Researcher: A histidine on a loop beside a run of strands marks the site where this antibody Fv meets its target, an HNH endonuclease.

The target is: MVDKRKLNEKKFKNWEEFEWGRRYWYEVEGKLGWKARYVKEVDINENTLRFYQEIYDNDGRQIEVHHKYPIDEGHIRLKDKT

The starting Fv is: VH: QVQLVESGGGLIQPGGSLRLSCAVSGFNFENAEMTWVRQAPGKGLEWVSVIILDLFEFYADSVVGRFTISRDNSKNTLYLQMNSLRAEDTAVYYCASNDPGYFGHYFLDYWGQGTLVTVSS VL: DIQMTQSPSTLSASVGDRVTITCRASQSITSYLAWYQQKPGKAPKLLIYDASTLQSGVPSRFSGSGSGTEFTLTISSLQPDDFATYYCQQYYSSPPLTFGQGTKVDIK

Modelled complex:
């Protein structure tokens, strides 16, 4: 078996460790100054728990999240604060 | 100026294997979400697989465990490895893509012209 | 999975007719809907995204409307180039991408 941890580190380039496992992320700058963050969370055995996309506007505020694995819940717009 | 060109289709017997390629030019392939869509003769469009950047792959239930999507960013090429082929896999296979830089949008701006896979005894 | 159902499956129309095609989603997809045109032997071509936004280079006789579960593609005055099969596609919950079964527009 190929080392799943080294593969995730190469592909995502960013990670943080927790007691339950790791969170990997990769950021892509889009048009109009937007940013997407692709996040993969794994358990201590490197099994995939979640994969989701976060979208940030050009002020750095998170404006959307789209959970894709294990269950795609559709696009979720985050509530504006007044 | 965007061009997607599929190749590798042909006639194969049931249980056989085939590898499709899609050569891409005219946009930033590395940041693209690349998709395979197939169309059986006289039928509608069926999503097959997507690779999200080089981070995560999803498959239709009808192909999971048999097909593998992959990419080579140094060659600007998308692949579909098809194993354990069945008659029901007979279709024109299209590669398709969204426009890189628009996130969360899985509508398909760009399409190749397709490559025919025929699975028949 | 979200299922997409188009109606009608086939229609016959004459040049100059107003043509309306309906797409219904099995659950709300808000406005995450695209329309494609496909001619025999050719790849699909994107016409409309976000339910109502025309793709660049698409003639203004095409329009889209709807939100939630019911969507409409309209061709205000059918031209010879418009005889084709049309597909809707949701991208609210994707992957998987799901397409309608298609609507064939034939010459009367």
């Amino acid at each position: 078996m190929v080392d799943k941890r080294k593969l995730n580190e190469k592909k995502f380039k960013n990670w943080e460790e927790f007691e339950w496992g790791r969170r990997y992320w990769y950021e892509v700058e889009g048009k109009l100054g937007w940013k997407a963050r692709y996040v993969k969370e794994v358990d201590i055995n490197e099994n995939t728990l979640r994969f989701y996309q976060e979208i940030y506007d050009n002020d750095g505020r998170q404006i959307e999240v789209h959970h894709k694995y294990p269950i795609d819940e559709g696009h979720i717009r985050l509530k504006d604060k007044t | 100026q965007v061009q997607l060109v599929e190749s590798g289709g042909g006639l194969i017997q049931p249980g056989g294997s085939l590898r499709l390629s899609c050569a891409v030019s005219g946009f930033n392939f590395e940041n693209a979400e690349m998709t395979w869509v197939r169309q059986a003769p006289g039928k509608g469009l069926e999503w097959v697989s997507v690779i999200i950047l080089d981070l995560f792959e999803f498959y239709a239930d009808s192909v999971v465990g048999r097909f593998t999507i992959s990419r080579d960013n140094s060659k600007n090429t998308l692949y579909l490895q098809m194993n354990s082929l069945r008659a029901e896999d007979t279709a024109v296979y299209y590669c398709a893509s969204n426009d890189p830089g628009y996130f969360g949008h899985y509508f398909l701006d760009y399409w190749g012209q397709g490559t025919l896979v025929t699975v028949s005894s | 999975d979200i299922q997409m159902t188009q109606s009608p499956s086939t229609l016959s129309a004459s040049v100059g007719d107003r043509v309306t095609i309906t797409c219904r989603a099995s659950q709300s997809i808000t406005s995450y809907l695209a329309w494609y045109q496909q001619k025999p032997g050719k790849a699909p071509k994107l016409l409309i995204y976000d339910a109502s936004t025309l793709q660049s280079g698409v003639p203004s006789r095409f329009s889209g409307s709807g939100s939630g579960t019911e969507f409409t593609l309209t061709i205000s005055s059918l031209q010879p180039d418009d005889f084709a099969t049309y597909y809707c596609q949701q991208y609210y919950s994707s992957p998987p991408l799901t397409f309608g079964q298609g609507t064939k527009v034939d010459i009367k």

Modeller: Every structure and outcome here is computed, and none is measured. I label the antibody's heavy and light chain residues HC and LC, so unlabelled residues are the target's. Numbering is sequential along each chain.

Researcher: Judge the first round, HC Glu30Lys + HC Gly101Glu + HC Tyr106Asp: does binding drop?

Modeller: No, predicted binding climbs, making this the current lead. HC Tyr106 hydrogen-bonds to Lys68, whereas aspartate forms a salt bridge there and a hydrogen bond to His75. HC Glu101 keeps the backbone bond to Lys31 and rests against it, though HC Asp99 loses its salt bridge to that lysine. HC Lys30 makes no lasting contact. The new charge pair plausibly helps, but no mutation is isolated.

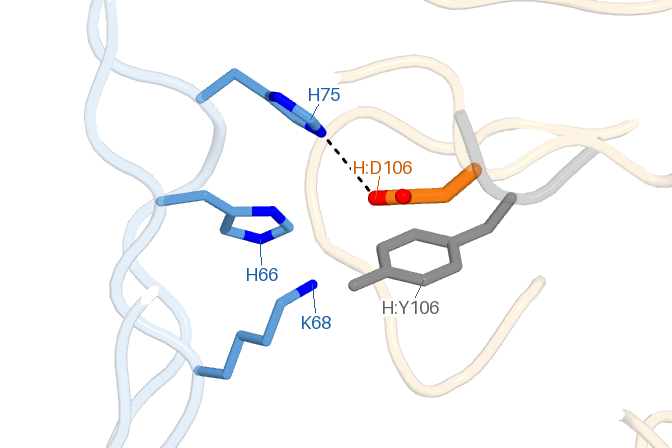
HC Tyr106Asp, with the old side chain gray, the new one orange, and target His66, Lys68 and His75 blue. Dashes in these pictures mark polar contacts in a single prediction; the text counts only contacts that most of the models share.

Researcher: Is LC Ser94Ile worth pursuing?

Modeller: Not for binding; the prediction is unchanged, so the current lead stays. Isoleucine keeps the backbone hydrogen bond to Asp72 and loses the one to His66, apparently at little cost.

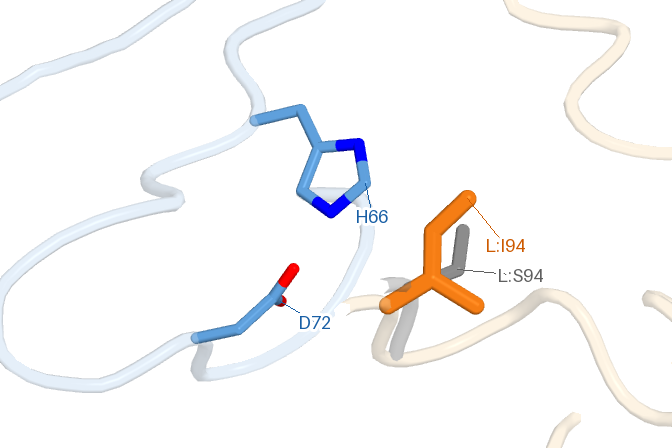
LC Ser94Ile beside target His66 and Asp72.

Researcher: Would HC Asp54Glu + LC Tyr91Lys + LC Ser94His bind better or worse than the current lead?

Modeller: Worse, by prediction. LC Lys91 gives up a backbone bond to His75 and brings positive charge near Lys68. LC His94 leans on Asp72 but loses serine's backbone bonds, while either acid at HC 54 only grazes Lys11. Repulsion is a likely contributor, though the effects are mixed together.

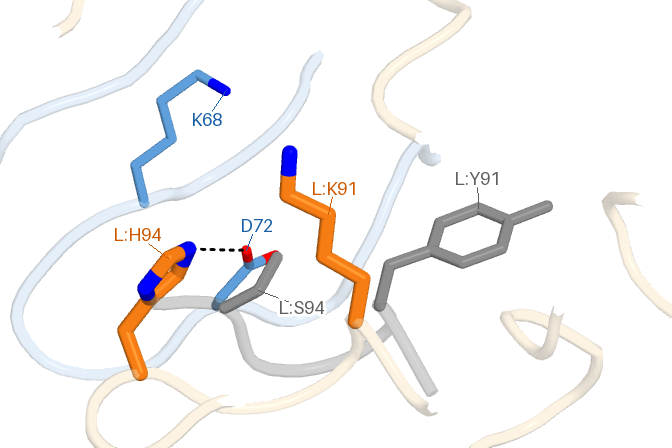
LC Ser94His and LC Tyr91Lys with target Lys68 and Asp72.

Researcher: Is HC Asp106Lys worth synthesizing for tighter binding?

Modeller: No, it is predicted to bind worse. The salt bridge to Lys68 and the hydrogen bond to His75 vanish, and lysine finds no stable partner. That suggests this spot suits an acid better than a base.

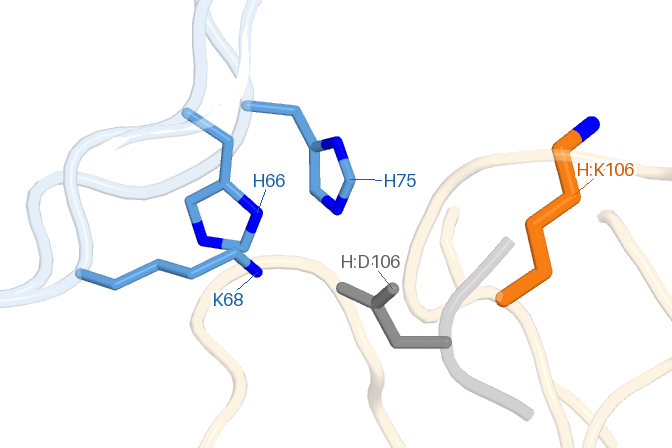
HC Asp106Lys near target His66, Lys68 and His75.

Researcher: Might the reversion HC Glu101Gly bind more poorly?

Modeller: No; similar binding is expected. Glycine no longer rests against Lys31 but keeps the bond between their backbones, which needs no side chain. The glutamate stays in the current lead, yet seems unnecessary for the first round's gain.

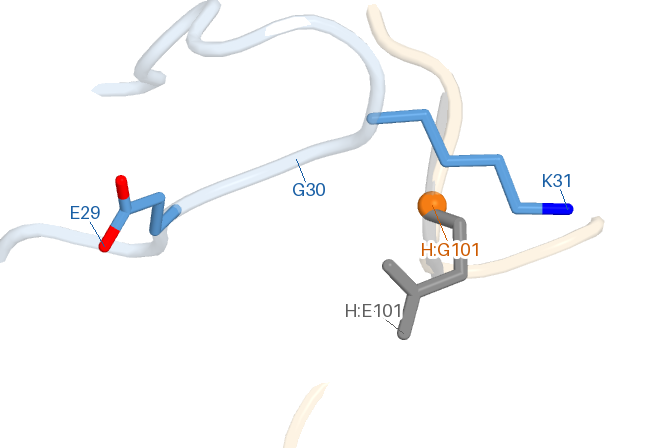
HC Glu101Gly alongside target Glu29, Gly30 and Lys31.

Researcher: Judge HC Gly104Phe + HC Asp109Ala + LC Ser93Tyr: does binding drop?

Modeller: No, computed binding holds steady, and none is carried forward. HC Gly104 hardly reaches the target, whereas phenylalanine covers Val28, Gly30, Trp34, Lys35, Ala36 and Ile55. However, HC Phe103 loses Val28, Glu29 and Gly30, so one ring partly replaces another. LC Tyr93 trades a hydrogen bond to Asp72 for contact along that loop, and HC 109 stays out of contact. Gains and losses may cancel.

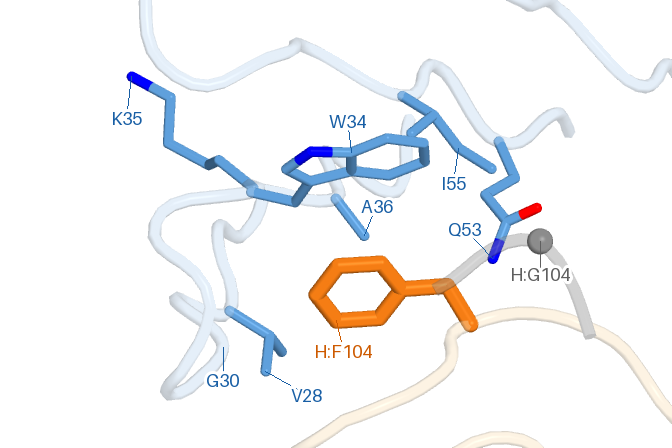
HC Gly104Phe among target Val28, Gly30, Trp34, Lys35, Ala36, Gln53 and Ile55.

Researcher: Is HC Phe56Trp worth pursuing?

Modeller: No, modelled binding is worse. Both rings lie against Lys40, Thr48, Phe51 and Tyr69, so the contacts don't explain the loss.

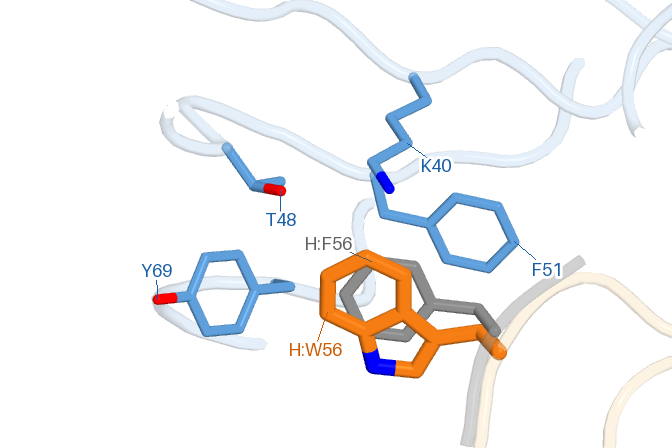
HC Phe56Trp with target Lys40, Thr48, Phe51 and Tyr69.

Researcher: Would LC Ser93Tyr alone bind better or worse than the current lead?

Modeller: Better, by prediction, and it becomes the current lead. Serine's hydrogen bond to Asp72 gives way to a ring lying along Asp72, Glu73 and Gly74, and LC Ser94 gains a backbone bond to Lys68. Covering this loop seems worth more than the small polar contact. The accompanying HC mutations probably masked that benefit earlier.

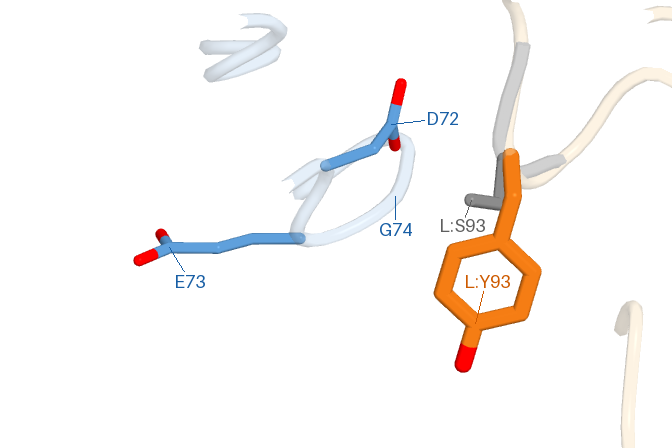
LC Ser93Tyr beside target Asp72, Glu73 and Gly74.

Researcher: Is HC Asn31Met + HC Phe56Ile + LC Tyr91Gln worth synthesizing for tighter binding?

Modeller: No, it is predicted to bind far worse. HC Ile56 keeps Phe51 but loses Thr48 and Tyr69, which the flat ring spans. HC Met31 still touches Val28, and LC Gln91 retains the backbone bond to His75. Elsewhere, salt bridges rearrange, and the bonds from HC Glu33 to Tyr38 and HC Glu101 to Lys31 disappear. Losing the ring is a plausible cause, but it isn't isolated.

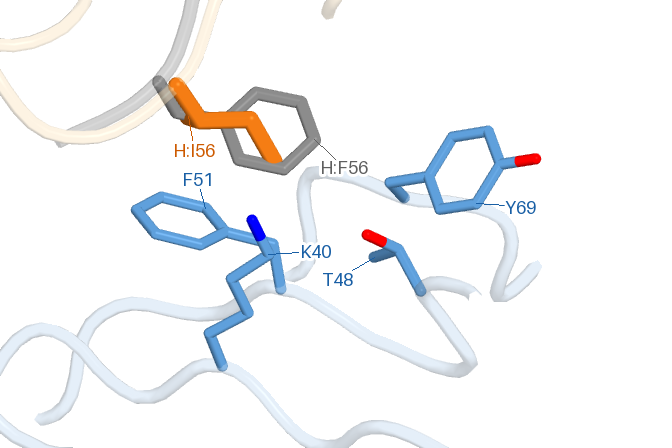
HC Phe56Ile with target Lys40, Thr48, Phe51 and Tyr69.

Researcher: Might HC Gly104Pro bind more poorly?

Modeller: Yes, poorer binding is expected. Proline adds contact with Ala36 and Ile55, but HC Phe103 again loses Val28, Glu29 and Gly30. Both replacements at HC 104 come with this shift, suggesting that glycine gives its neighbour the room or flexibility to settle.

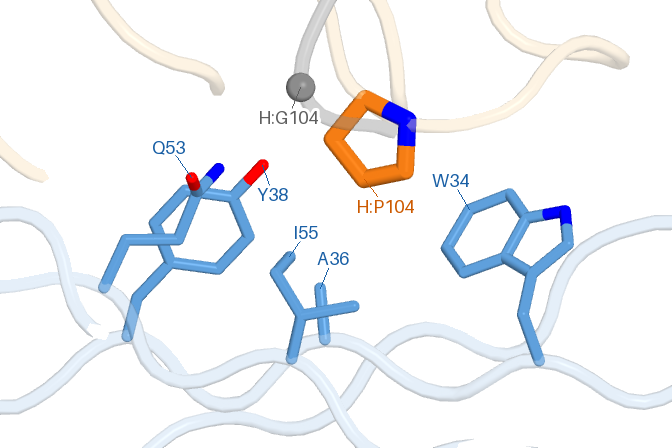
HC Gly104Pro near target Trp34, Ala36, Tyr38, Gln53 and Ile55.

Researcher: Judge LC Ser94Arg: does binding drop?

Modeller: Yes, predicted binding drops. The backbone bond to Asp72 survives, while those to His66 and Lys68 go. Isoleucine loses the His66 bond without penalty, so I suspect the lost Lys68 bond or the long, positive side chain near that lysine.

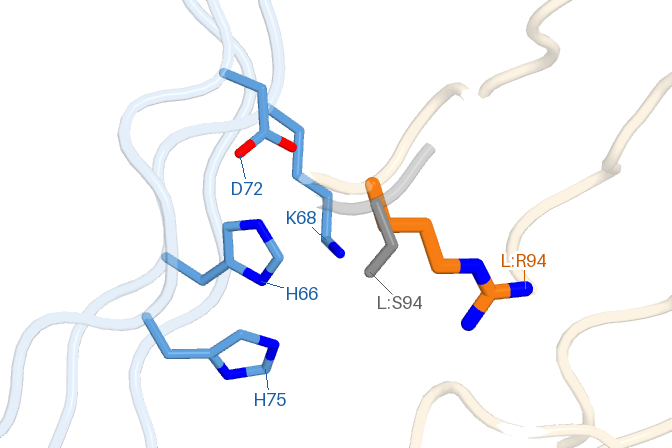
LC Ser94Arg among target His66, Lys68, Asp72 and His75.

Researcher: Is HC Glu101His worth pursuing?

Modeller: Not for binding; it is computed to be about the same, so glutamate stays. Histidine keeps the backbone bond to Lys31 and also nestles against it. Glycine, glutamate and histidine fare alike, as fits a contact made mainly by the backbone.

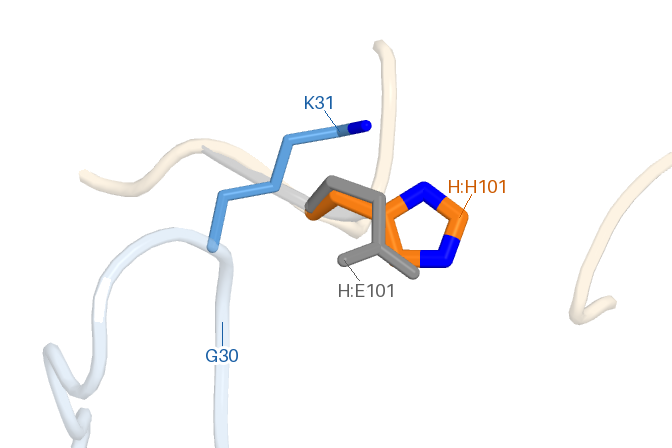
HC Glu101His beside target Gly30 and Lys31.

Researcher: Would HC Glu57Arg + HC Phe58Glu + LC Tyr92Asn bind better or worse than the current lead?

Modeller: Far worse, by prediction. HC Glu57 only skims Lys11, and arginine puts a like charge beside it. HC Glu58 largely abandons the ring's contacts with Phe51, Lys68 and Tyr69. LC Asn92 bonds to the His75 backbone but no longer covers Gly74 and His75. Repulsion and lost aromatic surface could both contribute.

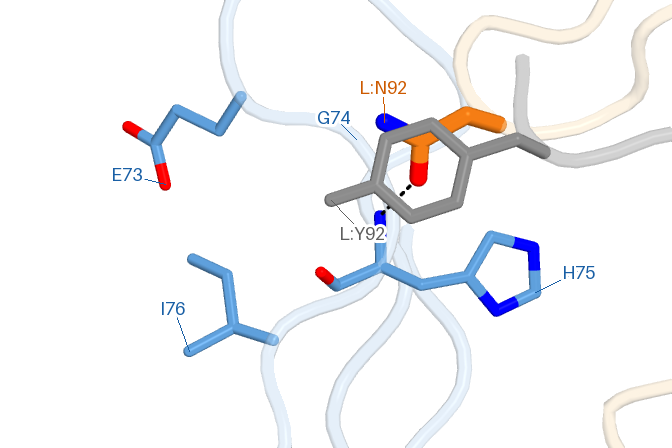
LC Tyr92Asn along target Glu73, Gly74, His75 and Ile76.

Researcher: Is LC Pro95Thr worth synthesizing for tighter binding?

Modeller: Yes, likely worth it: predicted binding improves, and it becomes the current lead. Proline only brushes Lys68 and Asp72, while threonine hydrogen-bonds to Asp72 through both backbone and side chain. It offers an amide hydrogen and a hydroxyl, donors that proline lacks and that should suit an aspartate. LC Ser94 now bonds to Lys68 through its side chain instead of its backbone.

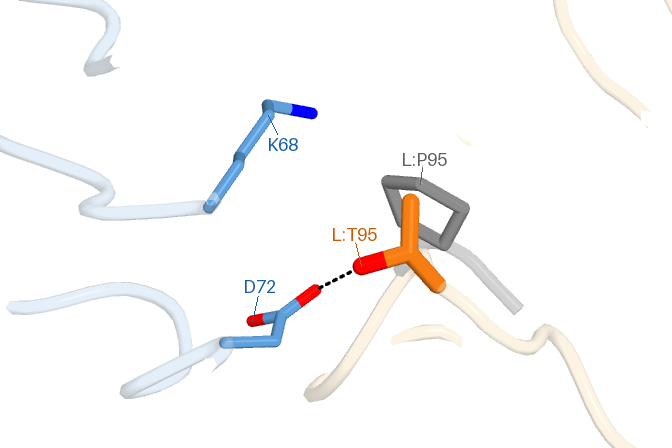
LC Pro95Thr with target Lys68 and Asp72.

Researcher: Might HC Asp54Asn + HC Leu55Trp + LC Tyr92Pro bind more poorly?

Modeller: Yes, far poorer binding is expected. HC Leu55 sits among Lys11, Phe12, Tyr26, Tyr38 and Phe51, but tryptophan retains only Lys11 and Phe12. LC Pro92 keeps the backbone bond to His75 and loses the ring's contact with Gly74 and His75. HC 54 remains marginal. This round can't apportion the damage.

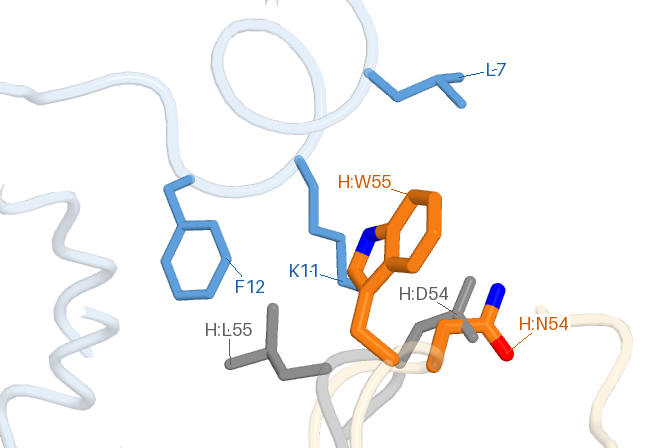
HC Leu55Trp and HC Asp54Asn near target Leu7, Lys11 and Phe12.

Researcher: Judge HC Leu55Trp alone: does binding drop?

Modeller: Yes, modelled binding drops sharply, so this mutation suffices for a large loss. Contact with Tyr26, Tyr38 and Phe51 disappears again. Leucine apparently fits an aromatic hollow that is too small for tryptophan.

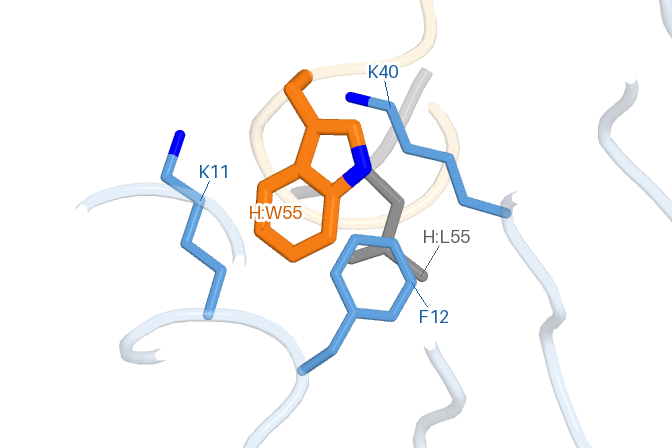
HC Leu55Trp beside target Lys11, Phe12 and Lys40.

Researcher: Is HC Ile52Thr worth pursuing?

Modeller: No, it is predicted to bind far worse. Isoleucine presses against Tyr38, Phe51 and Lys68, while the smaller, polar threonine holds none of them. HC Leu53 also loses Tyr26, HC Leu55 loses Lys11, and HC Glu33 loses its bond to Tyr38. New salt bridges to Lys40 and Lys68 apparently cannot replace that hydrophobic fit.

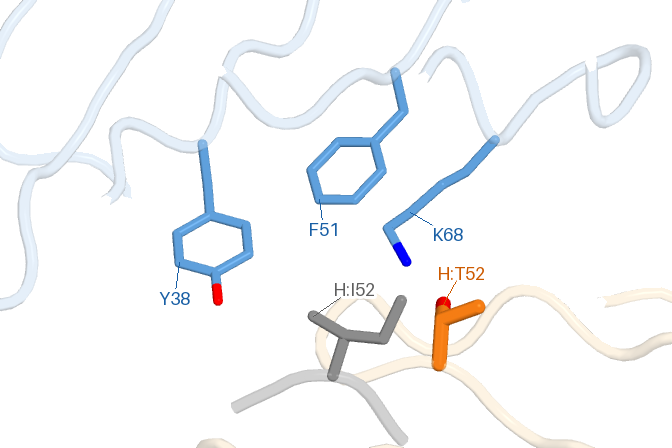
HC Ile52Thr with target Tyr38, Phe51 and Lys68.

Researcher: Which design comes out best overall?

Modeller: The one carrying HC Glu30Lys + HC Gly101Glu + HC Tyr106Asp + LC Ser93Tyr + LC Pro95Thr. It is predicted to bind far better than the start, with a confidently modelled interface.

Its sequence is: VH: QVQLVESGGGLIQPGGSLRLSCAVSGFNFKNAEMTWVRQAPGKGLEWVSVIILDLFEFYADSVVGRFTISRDNSKNTLYLQMNSLRAEDTAVYYCASNDPEYFGHDFLDYWGQGTLVTVSS VL: DIQMTQSPSTLSASVGDRVTITCRASQSITSYLAWYQQKPGKAPKLLIYDASTLQSGVPSRFSGSGSGTEFTLTISSLQPDDFATYYCQQYYYSTPLTFGQGTKVDIK

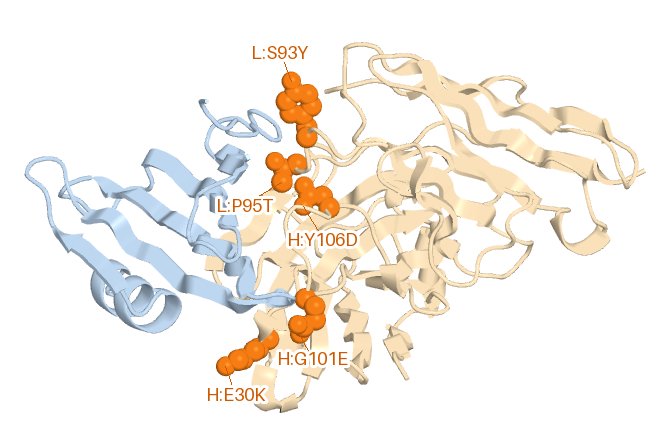
The whole final complex, with the target pale blue, the antibody pale orange and side chains that differ from the start as orange spheres.

Researcher: What does this target want from a binder?

Modeller: The predictions favor closely fitted hydrophobic side chains around Tyr38 and Phe51: aliphatic HC Ile52 and HC Leu55, flanked by the rings of HC Phe56 and HC Phe58. HC Phe103 covers the strands around Val28 and Ala36, apparently helped by glycine at HC 104, while HC 101 tolerates varied side chains. An acid is favored over a base at HC 106, although in the final model it keeps the His75 bond without the Lys68 salt bridge.

Along the loop from Asp72 to His75, they favor tyrosines at LC 92 and LC 93 and a small hydrogen-bond donor at LC 95, with serine serving well at LC 94. They disfavor tryptophan at HC 55 or HC 56, a small polar residue at HC 52, proline at HC 104, and added positive charge near Lys68.